User: The target is an anti-sigma factor antagonist from a Phycisphaerae bacterium, or possibly one domain of it, and the starting design is a 71-residue minibinder.

Target: MKMDWEQHKRGAVLRLSGEFTIDDSESMRRRCKQWMDESNTGLIVECSDLERMDSSGLDAMLWLQEELDRRGLTMRLVALSGQPAIAMAVTRLDRRFQLNETVEMAARQMGGARWGGQAA

Starting design: MLEKYLKRFYFFLVDFILENEPTEEEVKKILSLRDEFEKRIKEELKTSGSLEIFLKILEEFYQKLINIINS

Folding the sequences together gives this model.
Amino acid sequence: MKMDWEQHKRGAVLRLSGEFTIDDSESMRRRCKQWMDESNTGLIVECSDLERMDSSGLDAMLWLQEELDRRGLTMRLVALSGQPAIAMAVTRLDRRFQLNETVEMAARQMGGARWGGQAA
Amino acid sequence: MLEKYLKRFYFFLVDFILENEPTEEEVKKILSLRDEFEKRIKEELKTSGSLEIFLKILEEFYQKLINIINS
């Protein structure tokens, strides 16, 4: 799996591509933790090139959601399709994650012109 | 314990779908079966369910999933 980061002052976009499996779980968790320690912003996870995700990838996504939630930050998944979308539906995690079609729509819902940081 | 069993049930299904690559029609049948077994897990494993009961339910679920894929 490939991870591409695009950091902005008010938020970040993480682009996932390829297959998210157990081989990627530890590196993903480490990179996301480092990002959270360096930034205090919301996160948009762009999934248009994410082809496959097993239960280990799903568990890592849940961990990431919980970590951000504990910090009062939001996470949105964007452009989820194919097998990863099926994985979300069968686990009912499509109700637990906030989903959008585009990065622009996700950024709008995370607090207007800026991304993240706003707790309820 | 119910939350833990439901998570294992859902993750089992995710890995099954990835491994077997069901058709769109098979996915519809699988989702129907998931709803049936989800309800059964909630009823039989409320607060005092056992691992033995869960594994038996999961094995039955697997057999029915295989029947869908092979049909």

How does the design sit on the target?

Model: All the structures and outcomes here are model predictions, not experimental measurements. The binder's first helix lays Tyr10, Phe11, Leu13, Val14, Ile17 and Leu18 across a surface that includes the target's Leu58, Ile86, Ala87, Val90 and Thr91. On that helix, Lys7 forms a salt bridge with target Asp59, and Asp15 hydrogen bonds to target Ser55. In the following loop, Glu21 pairs with target Arg52. The second helix brings Leu31 and Arg34 to target Val90, and Asp35 and Glu38 to target Arg92.

User: Is there any predicted binding benefit from leucine in place of the binder's Phe11?

Model: None. It's predicted to be a large liability. Phe11 lies against the target's Ser55, Leu58 and Asp59, and leucine keeps Ser55 and Leu58 but loses Asp59. Both side chains are hydrophobic, so the broad ring probably fills this spot better.

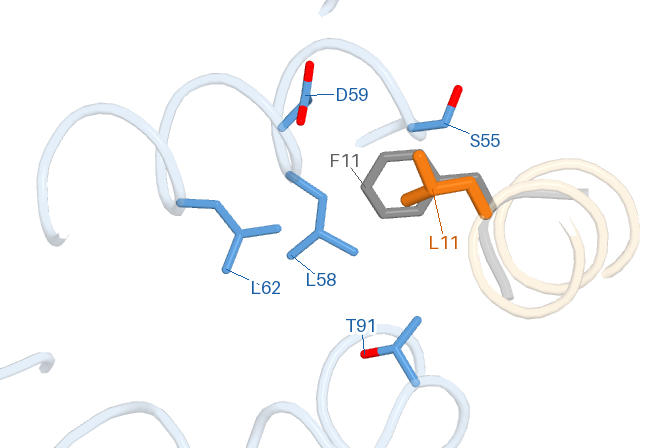
Leucine in place of Phe11 near target Ser55, Leu58 and Asp59, with the old side chain gray, the new one orange and target residues blue. Only one of the repeated predictions is pictured each time, with dashes for its possible hydrogen bonds; the text follows the consensus of the predictions, so the two can differ.

User: What happens to binding if we go with aspartate in place of Gly49?

Model: Nothing really; predicted binding is roughly unchanged. Neither residue has a lasting contact with the target from this binder loop. Elsewhere, the binder's Glu38 stops resting against target Arg92 but keeps its salt bridge, at no evident cost. The parent sequence stays as it is.

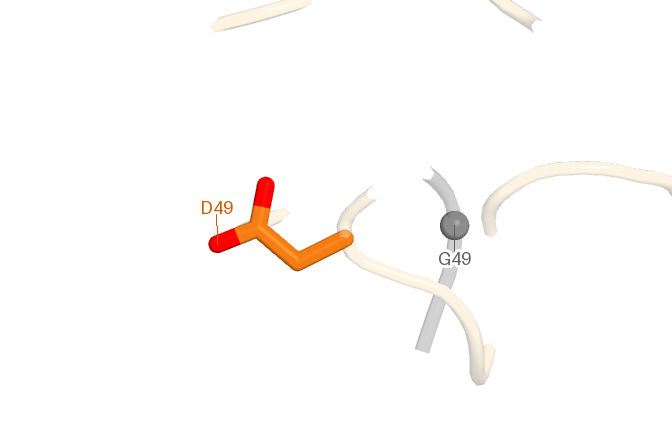
Aspartate in place of Gly49, with the old binder laid onto the new pose and no target residue close enough to draw.

User: Give a verdict on glutamate in place of Asp35: tighter, looser, or same binding?

Model: Looser, by prediction. Both acids form a salt bridge with target Arg92, and the binder's Arg34 now leans on that arginine too. The contacts don't explain the loss, though the longer, more flexible glutamate may be costlier to hold in position.

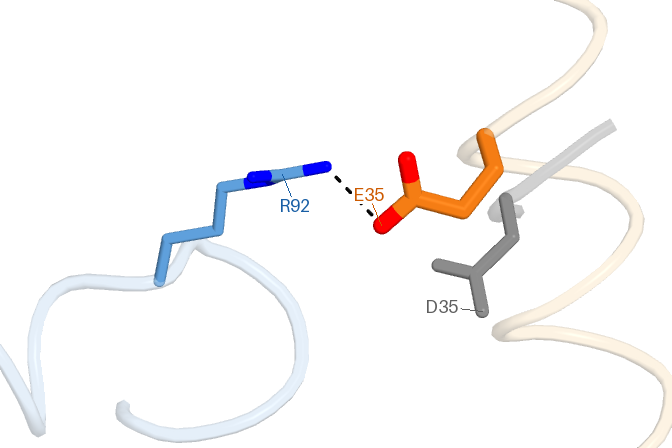
Glutamate in place of Asp35, beside target Arg92.

User: State how glutamine in place of Glu38 alters the interaction between the binder and the target.

Model: The predicted interaction is diminished. Glu38 lies along target Arg92 and forms a salt bridge with it, whereas glutamine offers only a hydrogen bond. The binder's Arg34 again settles against Arg92. Glutamine is nearly the same shape as glutamate, so the negative charge is probably what matters.

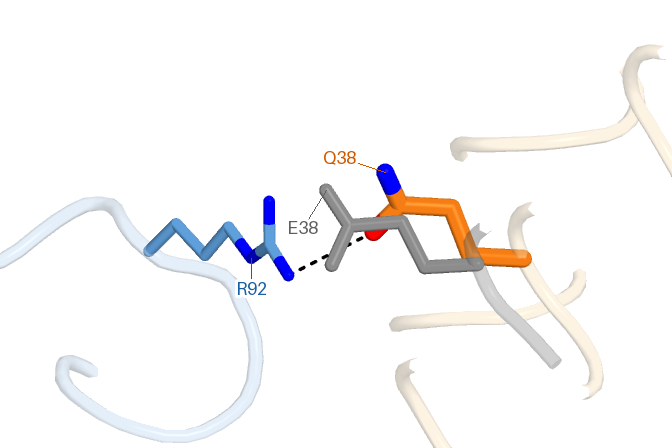
Glutamine in place of Glu38, beside target Arg92.

User: Does glutamine in place of Tyr10 tend to improve or spoil binding to the target?

Model: It tends to spoil it in the model. Tyr10 rests on target Thr91, and glutamine keeps that contact while adding a hydrogen bond to Thr91's backbone. The binder's Val14, Val27 and Arg34 also pick up target Thr91, Ile86 and Arg92 respectively, while Glu38 stops lying along Arg92. Those gains may not make up for the ring's broad surface, especially as a new hydrogen bond largely replaces one made with water.

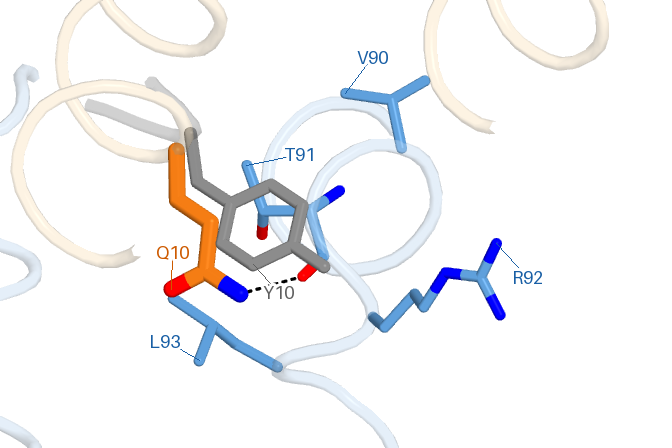
Glutamine in place of Tyr10, near target Val90, Thr91, Arg92 and Leu93.

User: Any binding benefit from tyrosine in place of Leu13?

Model: None. It's a large predicted liability. Leu13 makes a hydrophobic contact with target Val90, but the model cannot place the mutant on the target reliably, so its contacts are unknown. A bulky ring with a polar tip may not fit where leucine does.

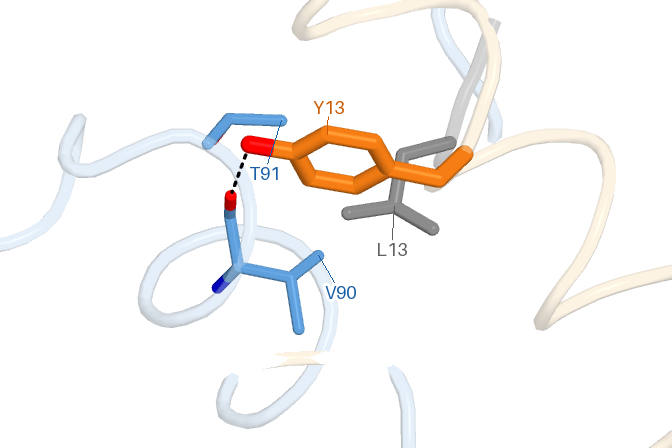
Tyrosine in place of Leu13, with target Val90 and Thr91.

User: What happens if we go with arginine in place of Glu21?

Model: Predicted binding gets weaker. Glu21 forms a salt bridge with target Arg52, and the mutation puts a positive charge next to that arginine instead. Trading attraction for repulsion is the likely cause. The binder's Glu38 also loses its close fit against target Arg92, but that seems harmless in the Gly49 mutant.

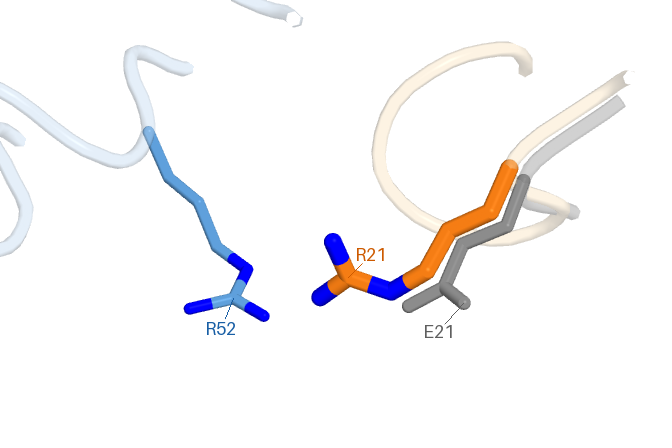
Arginine in place of Glu21, beside target Arg52.

User: Your verdict on glutamine in place of Asp15: tighter, looser, or the same?

Model: Much looser, the model predicts. Asp15 nestles against target Ser55 and hydrogen bonds to both its side chain and its backbone, despite the like charge of target Asp54 nearby. Glutamine removes that repulsion but holds on to nothing, and a new contact between the binder's Val27 and target Ile86 doesn't compensate. The short carboxylate appears to be an anchor worth its awkward neighbor.

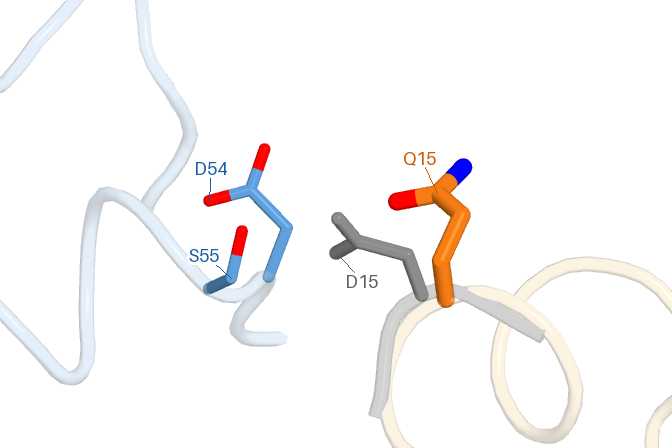
Glutamine in place of Asp15, near target Asp54 and Ser55.

User: How does phenylalanine in place of Leu18 alter the interaction?

Model: The predicted interaction is enhanced. Leu18 touches the target's Arg52, Asp54 and Gln83. Phenylalanine gives up Gln83, keeps Arg52 and Asp54, and reaches Thr21 and Met53, while its backbone hydrogen bonds to Arg52. The binder's Val14 also gains target Ser55. The flat ring seems to suit these target loops, covering more of their surface. This mutant becomes the parent sequence.

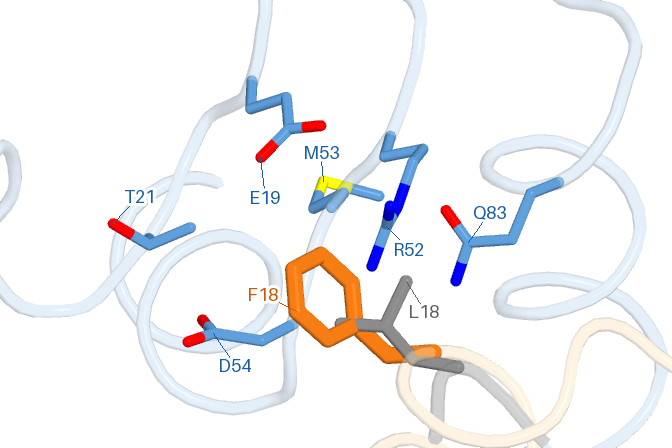
Phenylalanine in place of Leu18, among target Glu19, Thr21, Arg52, Met53, Asp54 and Gln83.

User: Does isoleucine in place of that new Phe18 tend to improve or spoil binding?

Model: It's predicted to spoil it badly. Isoleucine touches only target Asp54 and Gln83, giving up Thr21, Met53 and Arg52, hydrogen bond included. The binder's Glu21 also loses its salt bridge to Arg52, and Val14 shifts from target Ser55 to Leu58. Hydrophobicity alone seems insufficient here: isoleucine, branched close to the backbone, misses the Arg52 that both leucine and phenylalanine reach. Phe18 stays.

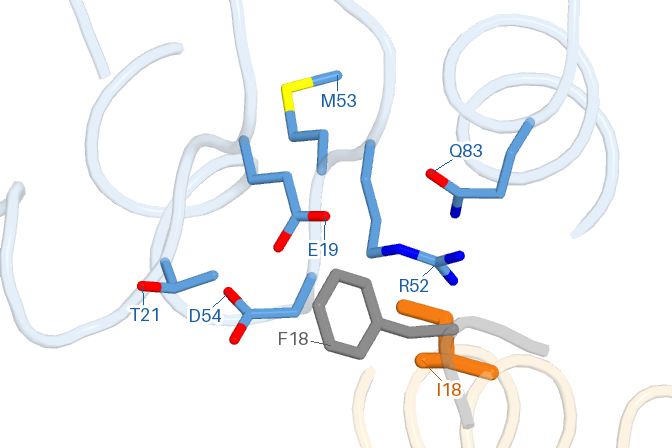
Isoleucine in place of Phe18, among target Glu19, Thr21, Arg52, Met53, Asp54 and Gln83.

User: With Phe18 in the parent sequence, is there any benefit from leucine in place of Phe11?

Model: None. It's a predicted liability, though a smaller one than before. This time leucine keeps the ring's partners, target Ser55, Leu58 and Asp59, and the binder's Val14 gains Leu58. The lost Asp59 contact therefore can't be the whole explanation for the earlier result. In both settings, leucine probably covers the patch less fully than phenylalanine.

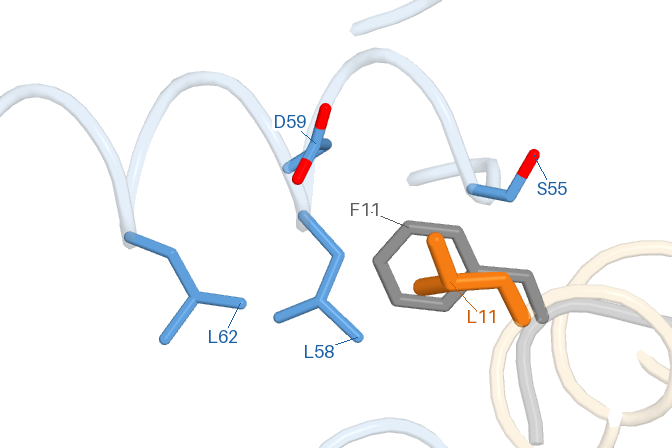
Leucine in place of Phe11 in the Phe18 design, near target Ser55, Leu58, Asp59 and Leu62.

User: What happens to binding with alanine in place of Arg34?

Model: It's expected to get weaker. Arg34 hydrogen bonds to the backbone of target Ala89 and Val90, near the end of a helix, where free carbonyl groups welcome a positive donor. Alanine is too short to engage the target. It removes the like charge near target Arg92, but as with Asp15, the hydrogen bonds seem to outweigh the repulsion.

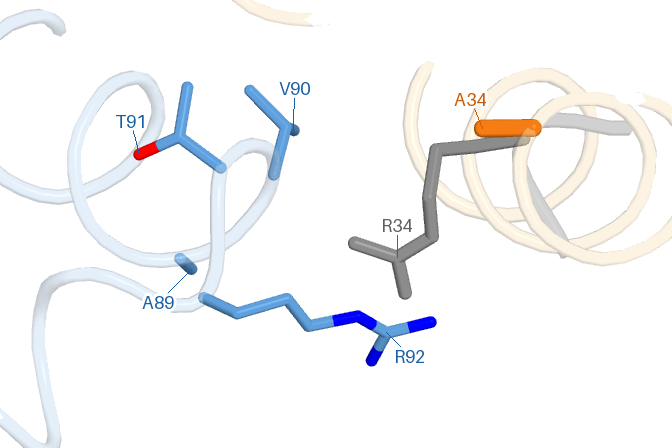
Alanine in place of Arg34, near target Ala89, Val90, Thr91 and Arg92.

User: Give a verdict on phenylalanine in place of Leu31: tighter, looser, or the same?

Model: Tighter, in the prediction. Leu31 touches only target Val90, while phenylalanine spreads over Ala89 as well, and the binder's Arg34 regains a close fit against Val90. These small nonpolar target residues probably leave room for a ring to bury more surface. The mutation joins Phe18 in the parent sequence.

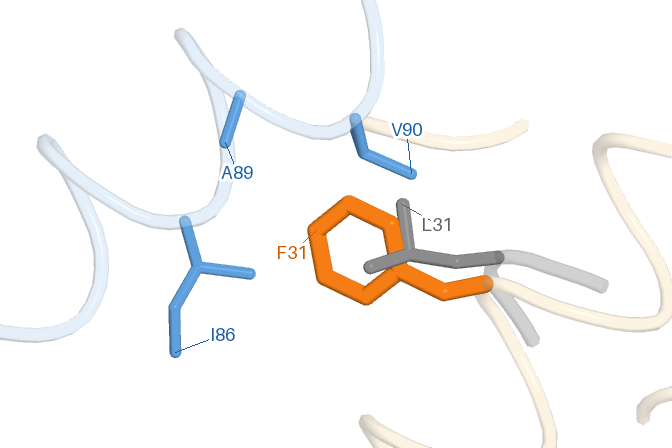
Phenylalanine in place of Leu31, near target Ile86, Ala89 and Val90.

User: State how valine in place of Ile69 alters the interaction.

Model: It leaves the predicted interaction essentially unaltered. This position is in the binder's third helix, and neither side chain engages the target, so trimming a methyl group has little to act on. The parent sequence keeps Ile69.

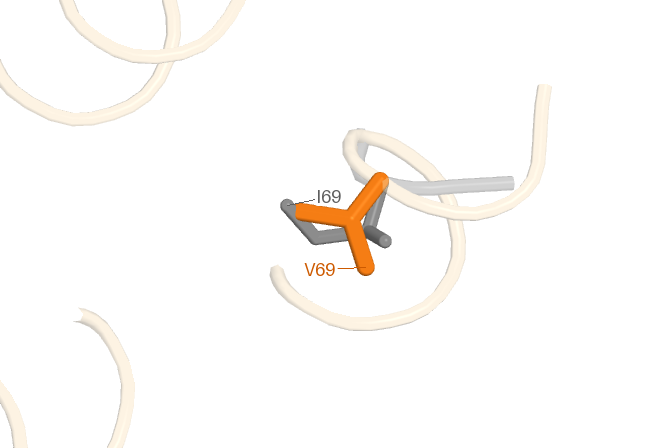
Valine in place of Ile69, with no target residue close enough to draw.

User: Does glutamate in place of Leu51 tend to improve or spoil binding?

Model: It seems to do neither in the model. Going from hydrophobic to charged is a big chemical change, but this third-helix position stays clear of the target with either residue. The mutation isn't carried forward.

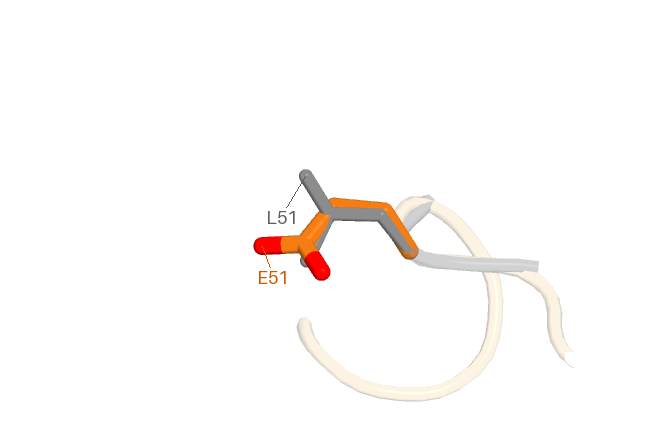
Glutamate in place of Leu51, with no target residue near enough to show.

User: Any binding benefit from valine in place of Ile41?

Model: No predicted benefit, and no harm. Although Ile41 shares the second helix with several interface residues, neither it nor valine makes a lasting contact with the target. Ile41 stays.

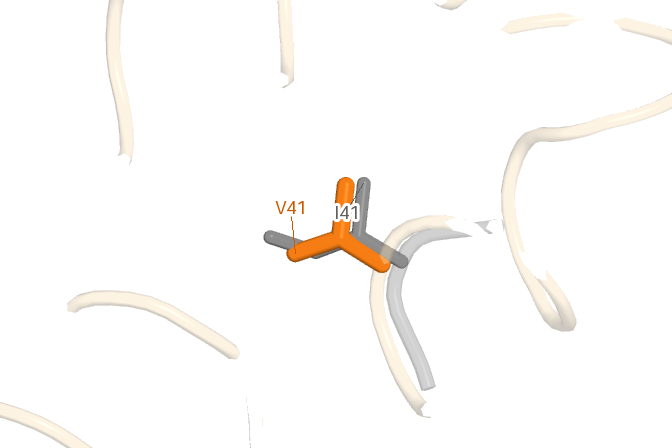
Valine in place of Ile41, with no target residue within drawing range.

User: Which design comes out best overall, and what does this target want from a binder?

Model: The best carries phenylalanine in place of both Leu18 and Leu31. It's predicted to bind far better than the starting design, with a confidently modelled interface.

Final design: MLEKYLKRFYFFLVDFIFENEPTEEEVKKIFSLRDEFEKRIKEELKTSGSLEIFLKILEEFYQKLINIINS

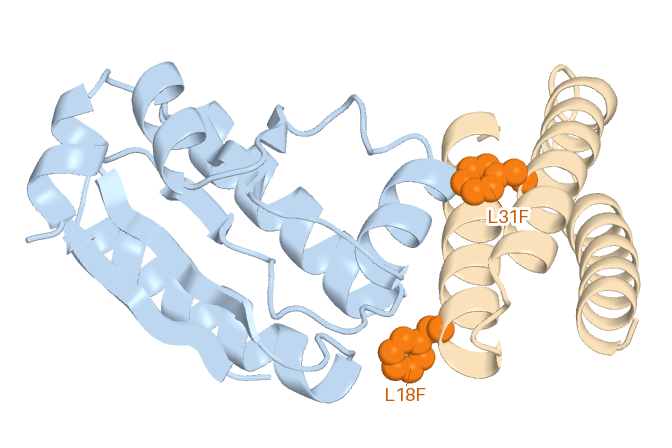
The whole final complex, with the target pale blue, the binder pale orange and the side chains that differ from the start as orange spheres.

The predictions favor aromatic rings at particular binder positions: Tyr10 on target Thr91, Phe11 over Ser55, Leu58 and Asp59, Phe18 against Thr21 and the Arg52 to Asp54 loop, and Phe31 over Ala89 and Val90. Position 13, also facing target Val90, favors leucine over tyrosine. The binder's Val14, Ile17 and Val27 complete the hydrophobic face and Lys7 pairs with target Asp59, though no mutation tests them.

Around that face, the predictions favor well-matched polar partners: the binder's Asp15 for target Ser55, Arg34 for the backbone of Ala89 and Val90, Glu21 for Arg52, and Asp35 and Glu38 for Arg92. They argue against replacing the rings with smaller side chains, enlarging Leu13, lengthening Asp35, neutralizing Glu38, reversing the charge of Glu21, or giving up the hydrogen bonds of Asp15 or Arg34 to escape a like charge. The mutations away from the interface, at positions 41, 49, 51 and 69, leave predicted binding about the same.